The target is thioredoxin from Blumeria hordei.

Target sequence: MVIHTITSLDGYRELVRNHERVVVQFTADWCGPCKTIAPKLQELSEEFKNIHFTSANVDHSLDLCAEFNIKSIPSFIAVKNGNKNGHIVGGSYSSLRQIIEDLARP

Starting minibinder sequence: NNNESEEEKEEKRRRIPKLILKVRTAILGEIDNFFERLGGESELTRRLREIAKQIVDIIMDRIEEILLRLV

Co-folded model of the target and the binder:
Amino acid sequence: MVIHTITSLDGYRELVRNHERVVVQFTADWCGPCKTIAPKLQELSEEFKNIHFTSANVDHSLDLCAEFNIKSIPSFIAVKNGNKNGHIVGGSYSSLRQIIEDLARP
Amino acid sequence: NNNESEEEKEEKRRRIPKLILKVRTAILGEIDNFFERLGGESELTRRLREIAKQIVDIIMDRIEEILLRLV
């Protein structure tokens, strides 16, 4: 398993300080589309090993949701060198793969 | 309600955004489900899907604003 959990903005800040490329999925246990895309995210985490994949449960991460203006889930934030590199709202695999491919580029 | 402590009011301020996120997520999901059942995507259905989502976003932002004022 290569998807790590973060629960706070401080945890996020430490994460992006230590990793060049980060993806954060915003999710919750009650979210059907989040469950549908989860296997695809797992596959991407095994394919793109230069990216640190993480998840944040919105029921426990209000400061993260506020920081990134997360208003619905699933949502994904791509971060490169500590800077926001992309943002997706919804569970489209093709959109997710595109932002991850862009993030993986040198 | 003037009987509430500041702690109770602050708890409501934390709970309202969570409720709105959950409701918004559910409604947007149903819009996506409806358009997925229609099959192939045309320019018209793509525009209609986007308009429907924008209307939901406006309504949900307004409801959240109103609920937070009532705290």

Every structure and every effect on binding described here is computed, not measured in an experiment.

What happens with lysine in place of the binder's Arg14 and serine in place of its Thr25? Both sit on the first helix, where Arg14 rests against the target's Leu62, and Thr25 touches the target's Trp30 and Ile73 and hydrogen bonds to the Ile73 backbone. Predicted affinity is about the same, so the starting design stays. Ser25 keeps the hydrogen bond and trades Trp30 for the target's Ser72, while Lys14 finds no steady partner and the binder's Lys18 loses its bond to the backbone of target Asp59. The hydroxyl that serine shares with threonine may be what counts at position 25.

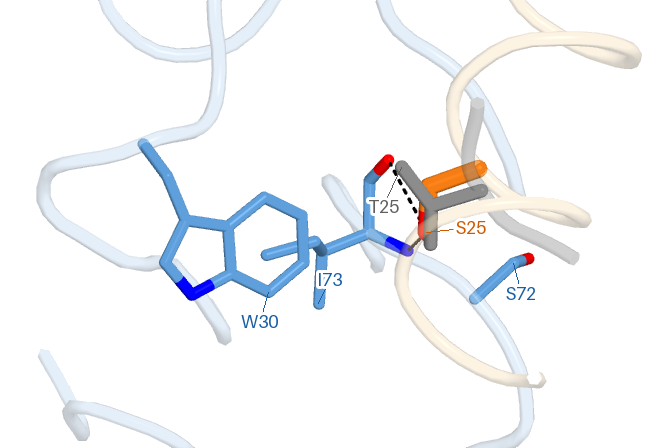
Serine (orange) in place of Thr25 (gray), with the target's Trp30, Ser72 and Ile73 in blue. These views use one predicted model apiece and draw its polar contacts as dashes; only those that persist from model to model count as bonds in the text.

How does the binder fare with tyrosine in place of Leu21 and glutamine in place of Arg24? On the first helix, Leu21 nestles among the target's Trp30, Val58, Lys71 and Ile73, while Arg24 lies along target Lys71 and Ser72 and hydrogen bonds to the Lys71 backbone. This design is expected to be a far weaker binder. The model cannot place it reliably on the target. An aromatic ring may be too bulky for the leucine's site, though losing the arginine could also matter.

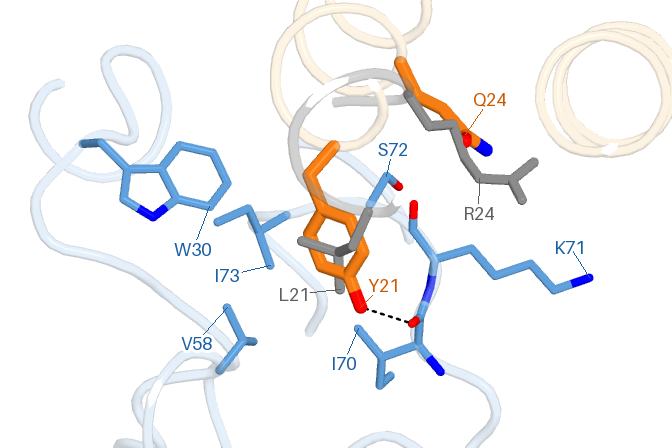
Tyrosine in place of Leu21 and glutamine in place of Arg24, with target residues including Trp30, Val58 and Lys71.

What about aspartate in place of Thr25 and valine in place of Leu28? Thr25 bonds to the backbone of the target's Ile73, and Leu28, a helical turn along, only grazes the target's Ser72. By the model, this design is much less likely to bind, and no convincing complex emerges. Burying a charge where a neutral hydroxyl sat is a plausible cost, but the valine's share is unknown.

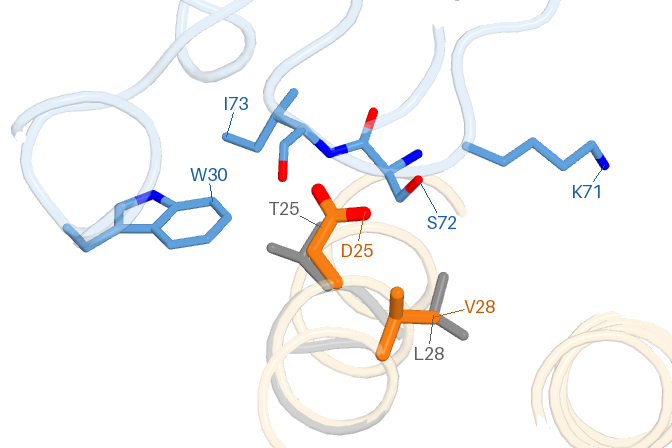
Aspartate in place of Thr25 and valine in place of Leu28, laid onto the earlier design's pose beside the target's Trp30, Lys71, Ser72 and Ile73.

What does histidine do in place of both Lys22 and Arg24? The binder's Lys22 leans on the target's Trp30, and its Arg24 on the target's Lys71 and Ser72. Predicted affinity is lower. His22 still meets Trp30 and His24 keeps the bond to the Lys71 backbone, but the Ser72 contact goes. Short, stiff rings probably follow this surface less well than long, flexible side chains.

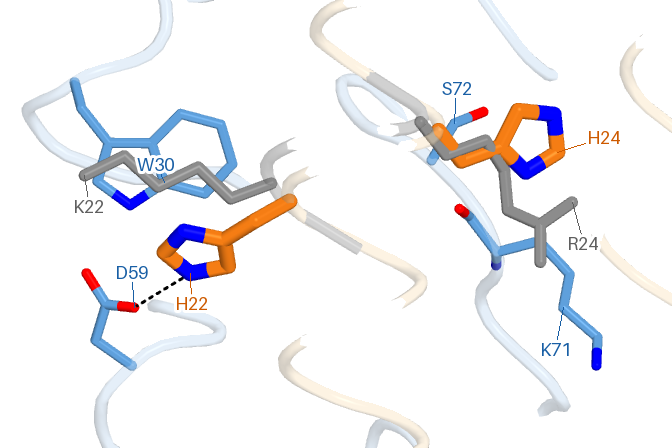
Histidine in place of Lys22 and Arg24, with the target's Trp30, Asp59, Lys71 and Ser72.

What follows from glutamine in place of Lys18 and histidine in place of Leu21? Lys18 bonds to the target's Asp59 backbone and touches its Leu62, while Leu21 occupies the largely nonpolar patch by target Trp30. The pair is computed to be strongly unfavorable, leaving no trustworthy bound structure. A polar ring may suit that patch poorly, and glutamine may fall short of Asp59.

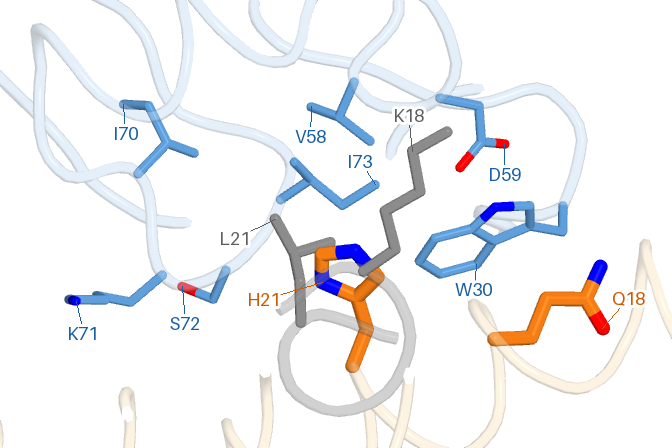
Glutamine in place of Lys18 and histidine in place of Leu21, with target residues including Trp30, Val58 and Asp59.

How about threonine in place of Arg24 and serine in place of Asp61? Both old residues engage the target's Lys71: Arg24 at its backbone, and Asp61 through a salt bridge from the binder's second helix. The result is expected to be a weaker binder. Its placement is uncertain, but the shorter side chains presumably loosen both holds on Lys71.

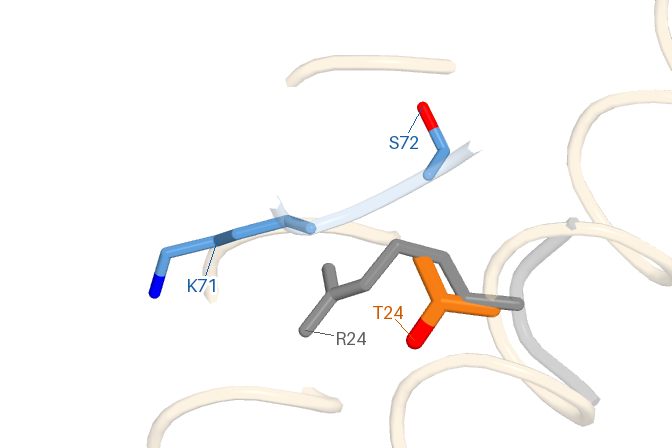
Threonine in place of Arg24, beside the target's Lys71 and Ser72.

What comes of isoleucine in place of Leu21 and serine in place of Thr25? The old residues sit a turn apart, and both touch the target's Trp30 and Ile73. Predicted affinity is higher, making this the best design so far. Ile21 contacts the target's Trp30 and Lys71, while Ser25 meets Trp30, Ser72 and Ile73 and keeps the backbone hydrogen bond. Serine brought no gain in its earlier pairing, which hints at isoleucine or the combination. The contacts alone do not explain it, since Ile21 gives up the target's Val58 and Ile73.

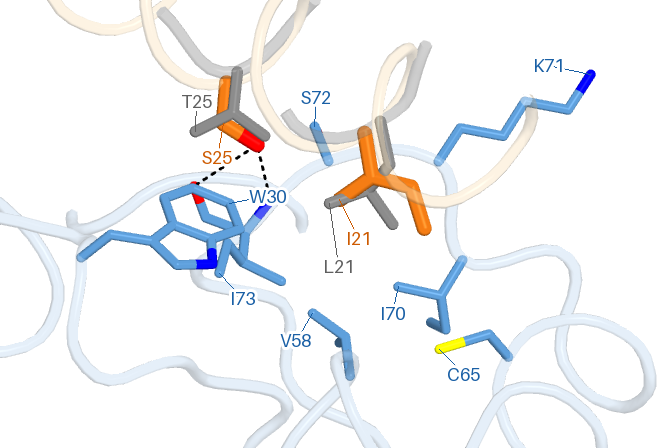
Isoleucine in place of Leu21 and serine in place of Thr25, with target residues including Trp30, Lys71, Ser72 and Ile73.

Building on that design, what is the effect of arginine in place of Lys22 and lysine in place of Glu64? Lys22 lies against the target's Trp30, whereas Glu64, on the second helix, has no lasting contact. The model finds this design more likely to bind, and both replacements are carried forward. Arg22 stays on Trp30, and Lys64 remains unengaged. Arginine's flat, charged tip may suit the tryptophan ring, although the charge reversal at position 64 could also contribute.

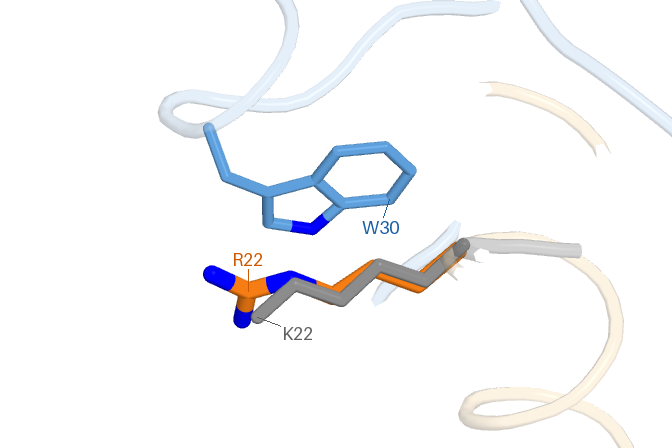
Arginine in place of Lys22, next to the target's Trp30.

What changes with threonine in place of Pro17 and alanine in place of Gly29? Both belong to the first helix, where Pro17 just brushes the target's Leu62 and Gly29 has no steady partner. The pair is computed to be favorable and joins the best design so far. Thr17 now sits against Leu62, and Ala29 reaches the target's Pro33. Contacts seen in the starting design also return: binder Arg14 with target Leu62, Arg24 with the Lys71 backbone, and position 25 with Ile73. Proline and glycine both tend to disrupt helices, so a steadier helix may be helping alongside the added packing.

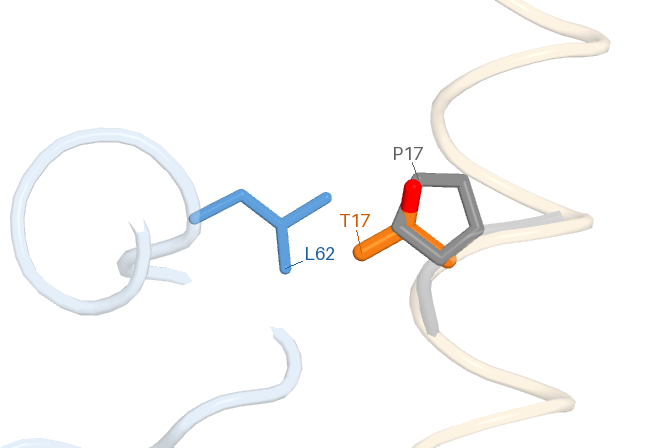
Threonine in place of Pro17, next to the target's Leu62.

How does the design respond to lysine in place of Arg14 and arginine in place of Gln54? Arg14 touches the target's Leu62, and Gln54, on the second helix, makes no regular contact. Predicted affinity hardly moves, and neither replacement is kept. Lys14 also rests on Leu62 here, suggesting that either long side chain can supply that contact.

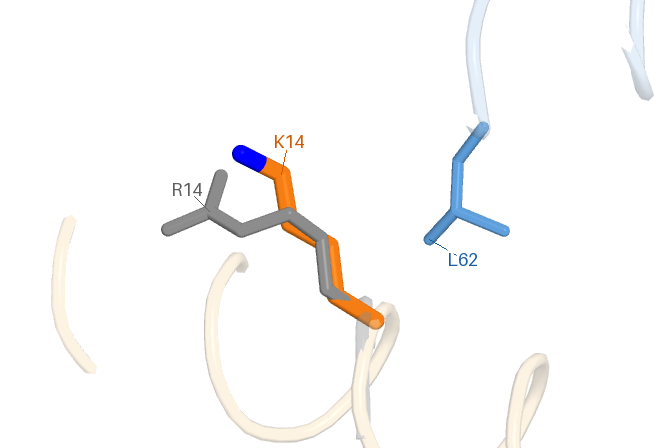
Lysine in place of Arg14, with the target's Leu62.

What if the binder has alanine in place of Arg22 and glutamine in place of Leu28? Arg22 lies on the target's Trp30, while Leu28 skims its Ser72. This design is less likely to bind, by the model. Ala22 still touches Trp30, Gln28 gains a hydrogen bond to Ser72, and the binder's Arg24 no longer holds its positive charge near that of target Lys71. Those apparent benefits may not make up for how little of the tryptophan ring a methyl group can cover.

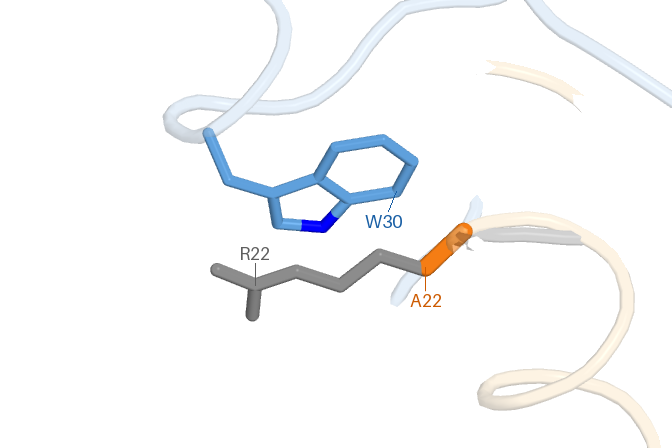
Alanine in place of Arg22, beside the target's Trp30.

What do alanine in place of Glu11 and serine in place of Arg69 bring? These binder residues, on the first and second helix respectively, have no consistent contact with the target. The design is expected to bind about as well as before and is not carried forward. The new residues do not engage the target either, which probably explains the indifference.

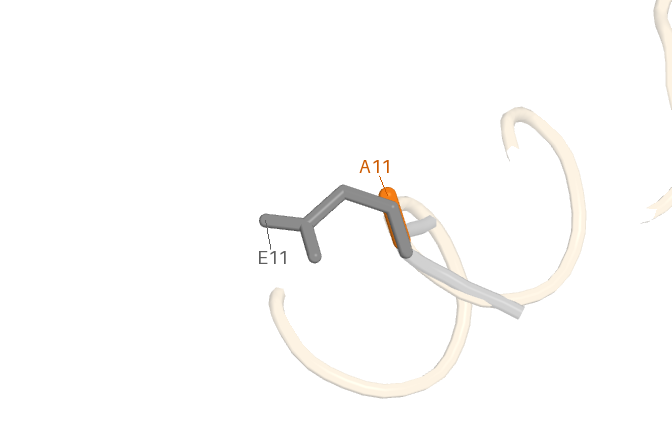
Alanine in place of Glu11, with no target residue near enough to draw.

What happens with methionine in place of Ile21 and arginine in place of Ser25? In the best design so far, Ile21 rests on the target's Lys71, and Ser25 sits against target Trp30 and Ile73, bonded to the latter's backbone. Predicted affinity is far lower, and the model settles on no dependable arrangement. Arginine is probably too large for a site that accepts serine and threonine, though methionine may add to the damage.

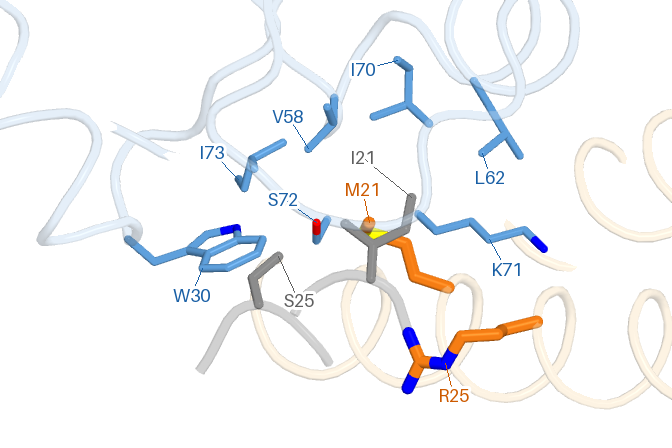
Methionine in place of Ile21 and arginine in place of Ser25, with target residues including Trp30, Lys71 and Ile73.

How do tyrosine in place of Arg22 and glutamine in place of Asp61 play out? Arg22 contacts the target's Trp30, and Asp61 pairs with its Lys71. A much weaker binder is expected. Tyr22 still meets Trp30, but Gln61 scarcely reaches Lys71, and the binder's Arg24 loses its bond to that residue's backbone. Releasing both polar links to Lys71 is a likely cause, though the tyrosine cannot be cleared of blame.

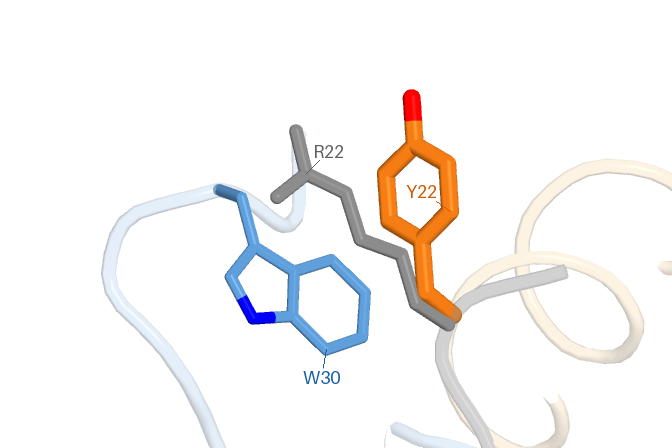
Tyrosine in place of Arg22, with the target's Trp30.

What about methionine in place of Ala52 and leucine in place of Ile63? Both positions are on the binder's second helix, without a steady target partner. The pair is computed to be roughly neutral, so the best design so far stands. Neither new side chain takes up a contact, and the helix apparently accommodates both.

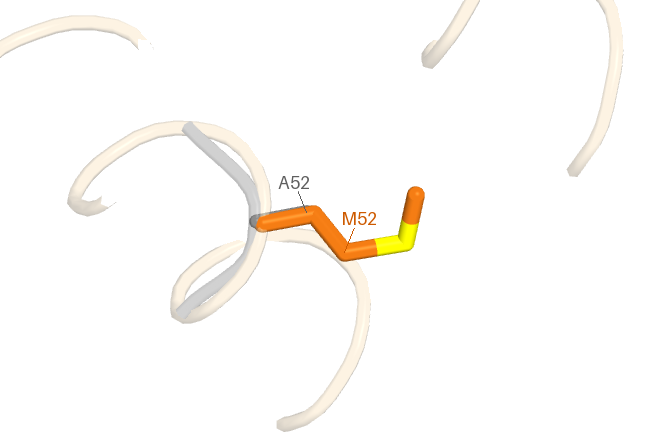
Methionine in place of Ala52, with no target residue close enough to show.

Where do tryptophan in place of Ile21 and lysine in place of Arg24 lead? Both old residues lie against the target's Lys71, and Arg24 also bonds to its backbone and touches target Ser72. The model rates this design far less likely to bind and offers no credible complex. Tryptophan may crowd the site, as suspected for tyrosine, while lysine keeps arginine's charge but lacks its broad hydrogen-bonding tip.

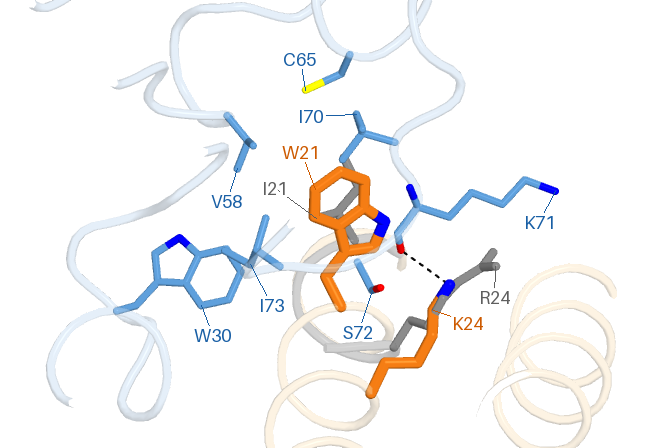
Tryptophan in place of Ile21 and lysine in place of Arg24, with target residues including Trp30, Val58, Lys71 and Ser72.

What results from threonine in place of Ile21 and glycine in place of Ala29? Ile21 touches the target's Lys71, and Ala29 its Pro33. Predicted affinity is much lower. Thr21 only brushes the target's Trp30, Lys71 and Ser72, and Gly29 loses Pro33. The binder's Thr17 also leaves target Leu62, and the charge of its Arg24 moves away from Lys71. A smaller, more polar residue at 21 and a more flexible helix may together loosen the whole face.

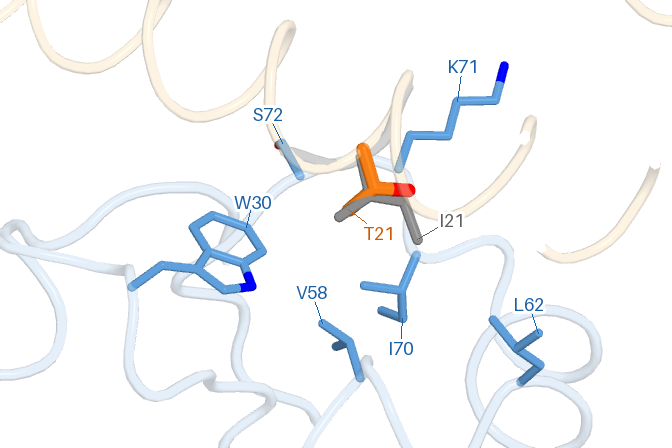
Threonine in place of Ile21, with target residues including Trp30, Leu62, Lys71 and Ser72.

The best design overall has threonine in place of Pro17, isoleucine in place of Leu21, arginine in place of Lys22, serine in place of Thr25, alanine in place of Gly29 and lysine in place of Glu64. Its predicted affinity is far higher than that of the starting design, and its interface is modelled with confidence.

Final minibinder sequence: NNNESEEEKEEKRRRITKLIIRVRSAILAEIDNFFERLGGESELTRRLREIAKQIVDIIMDRIKEILLRLV

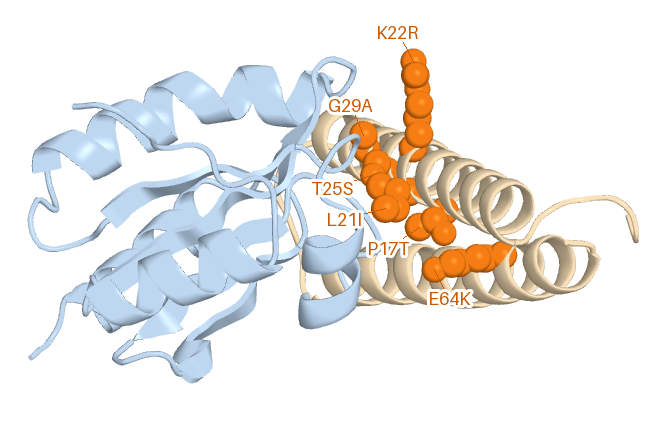
The whole final complex, with the target in pale blue, the binder in pale orange and the side chains that differ from the start as orange spheres.

Against this thioredoxin, the predictions favor an unbroken helix laid across the target's loop residues Trp30, Asp59 and Lys71 to Ile73, reaching Leu62 at one end and Pro33 at the other. At its center, they favor a medium-sized, branched, nonpolar side chain at binder position 21 and a small hydroxyl at 25 to bond with the target's Ile73 backbone, with isoleucine and serine the best pair tried. They also favor holding the target's Lys71 in two ways, with Arg24 at its backbone and Asp61 at its charge.

Around that center, the preferred binder has arginine at 22 on the target's Trp30, lysine at 18 bonded to the Asp59 backbone, arginine or lysine at 14 and threonine at 17 on Leu62, and alanine at 29 on Pro33. Replacements away from the interface, at binder positions 11, 52, 54, 63 and 69, make little predicted difference.

The predictions argue against rings or polar residues at 21, charged residues at 25, proline at 17, glycine at 29, and giving up Arg22, Arg24 or Asp61. Because every replacement comes paired with another, each of these preferences is an inference, best supported where several designs agree, as they do at positions 21 and 24.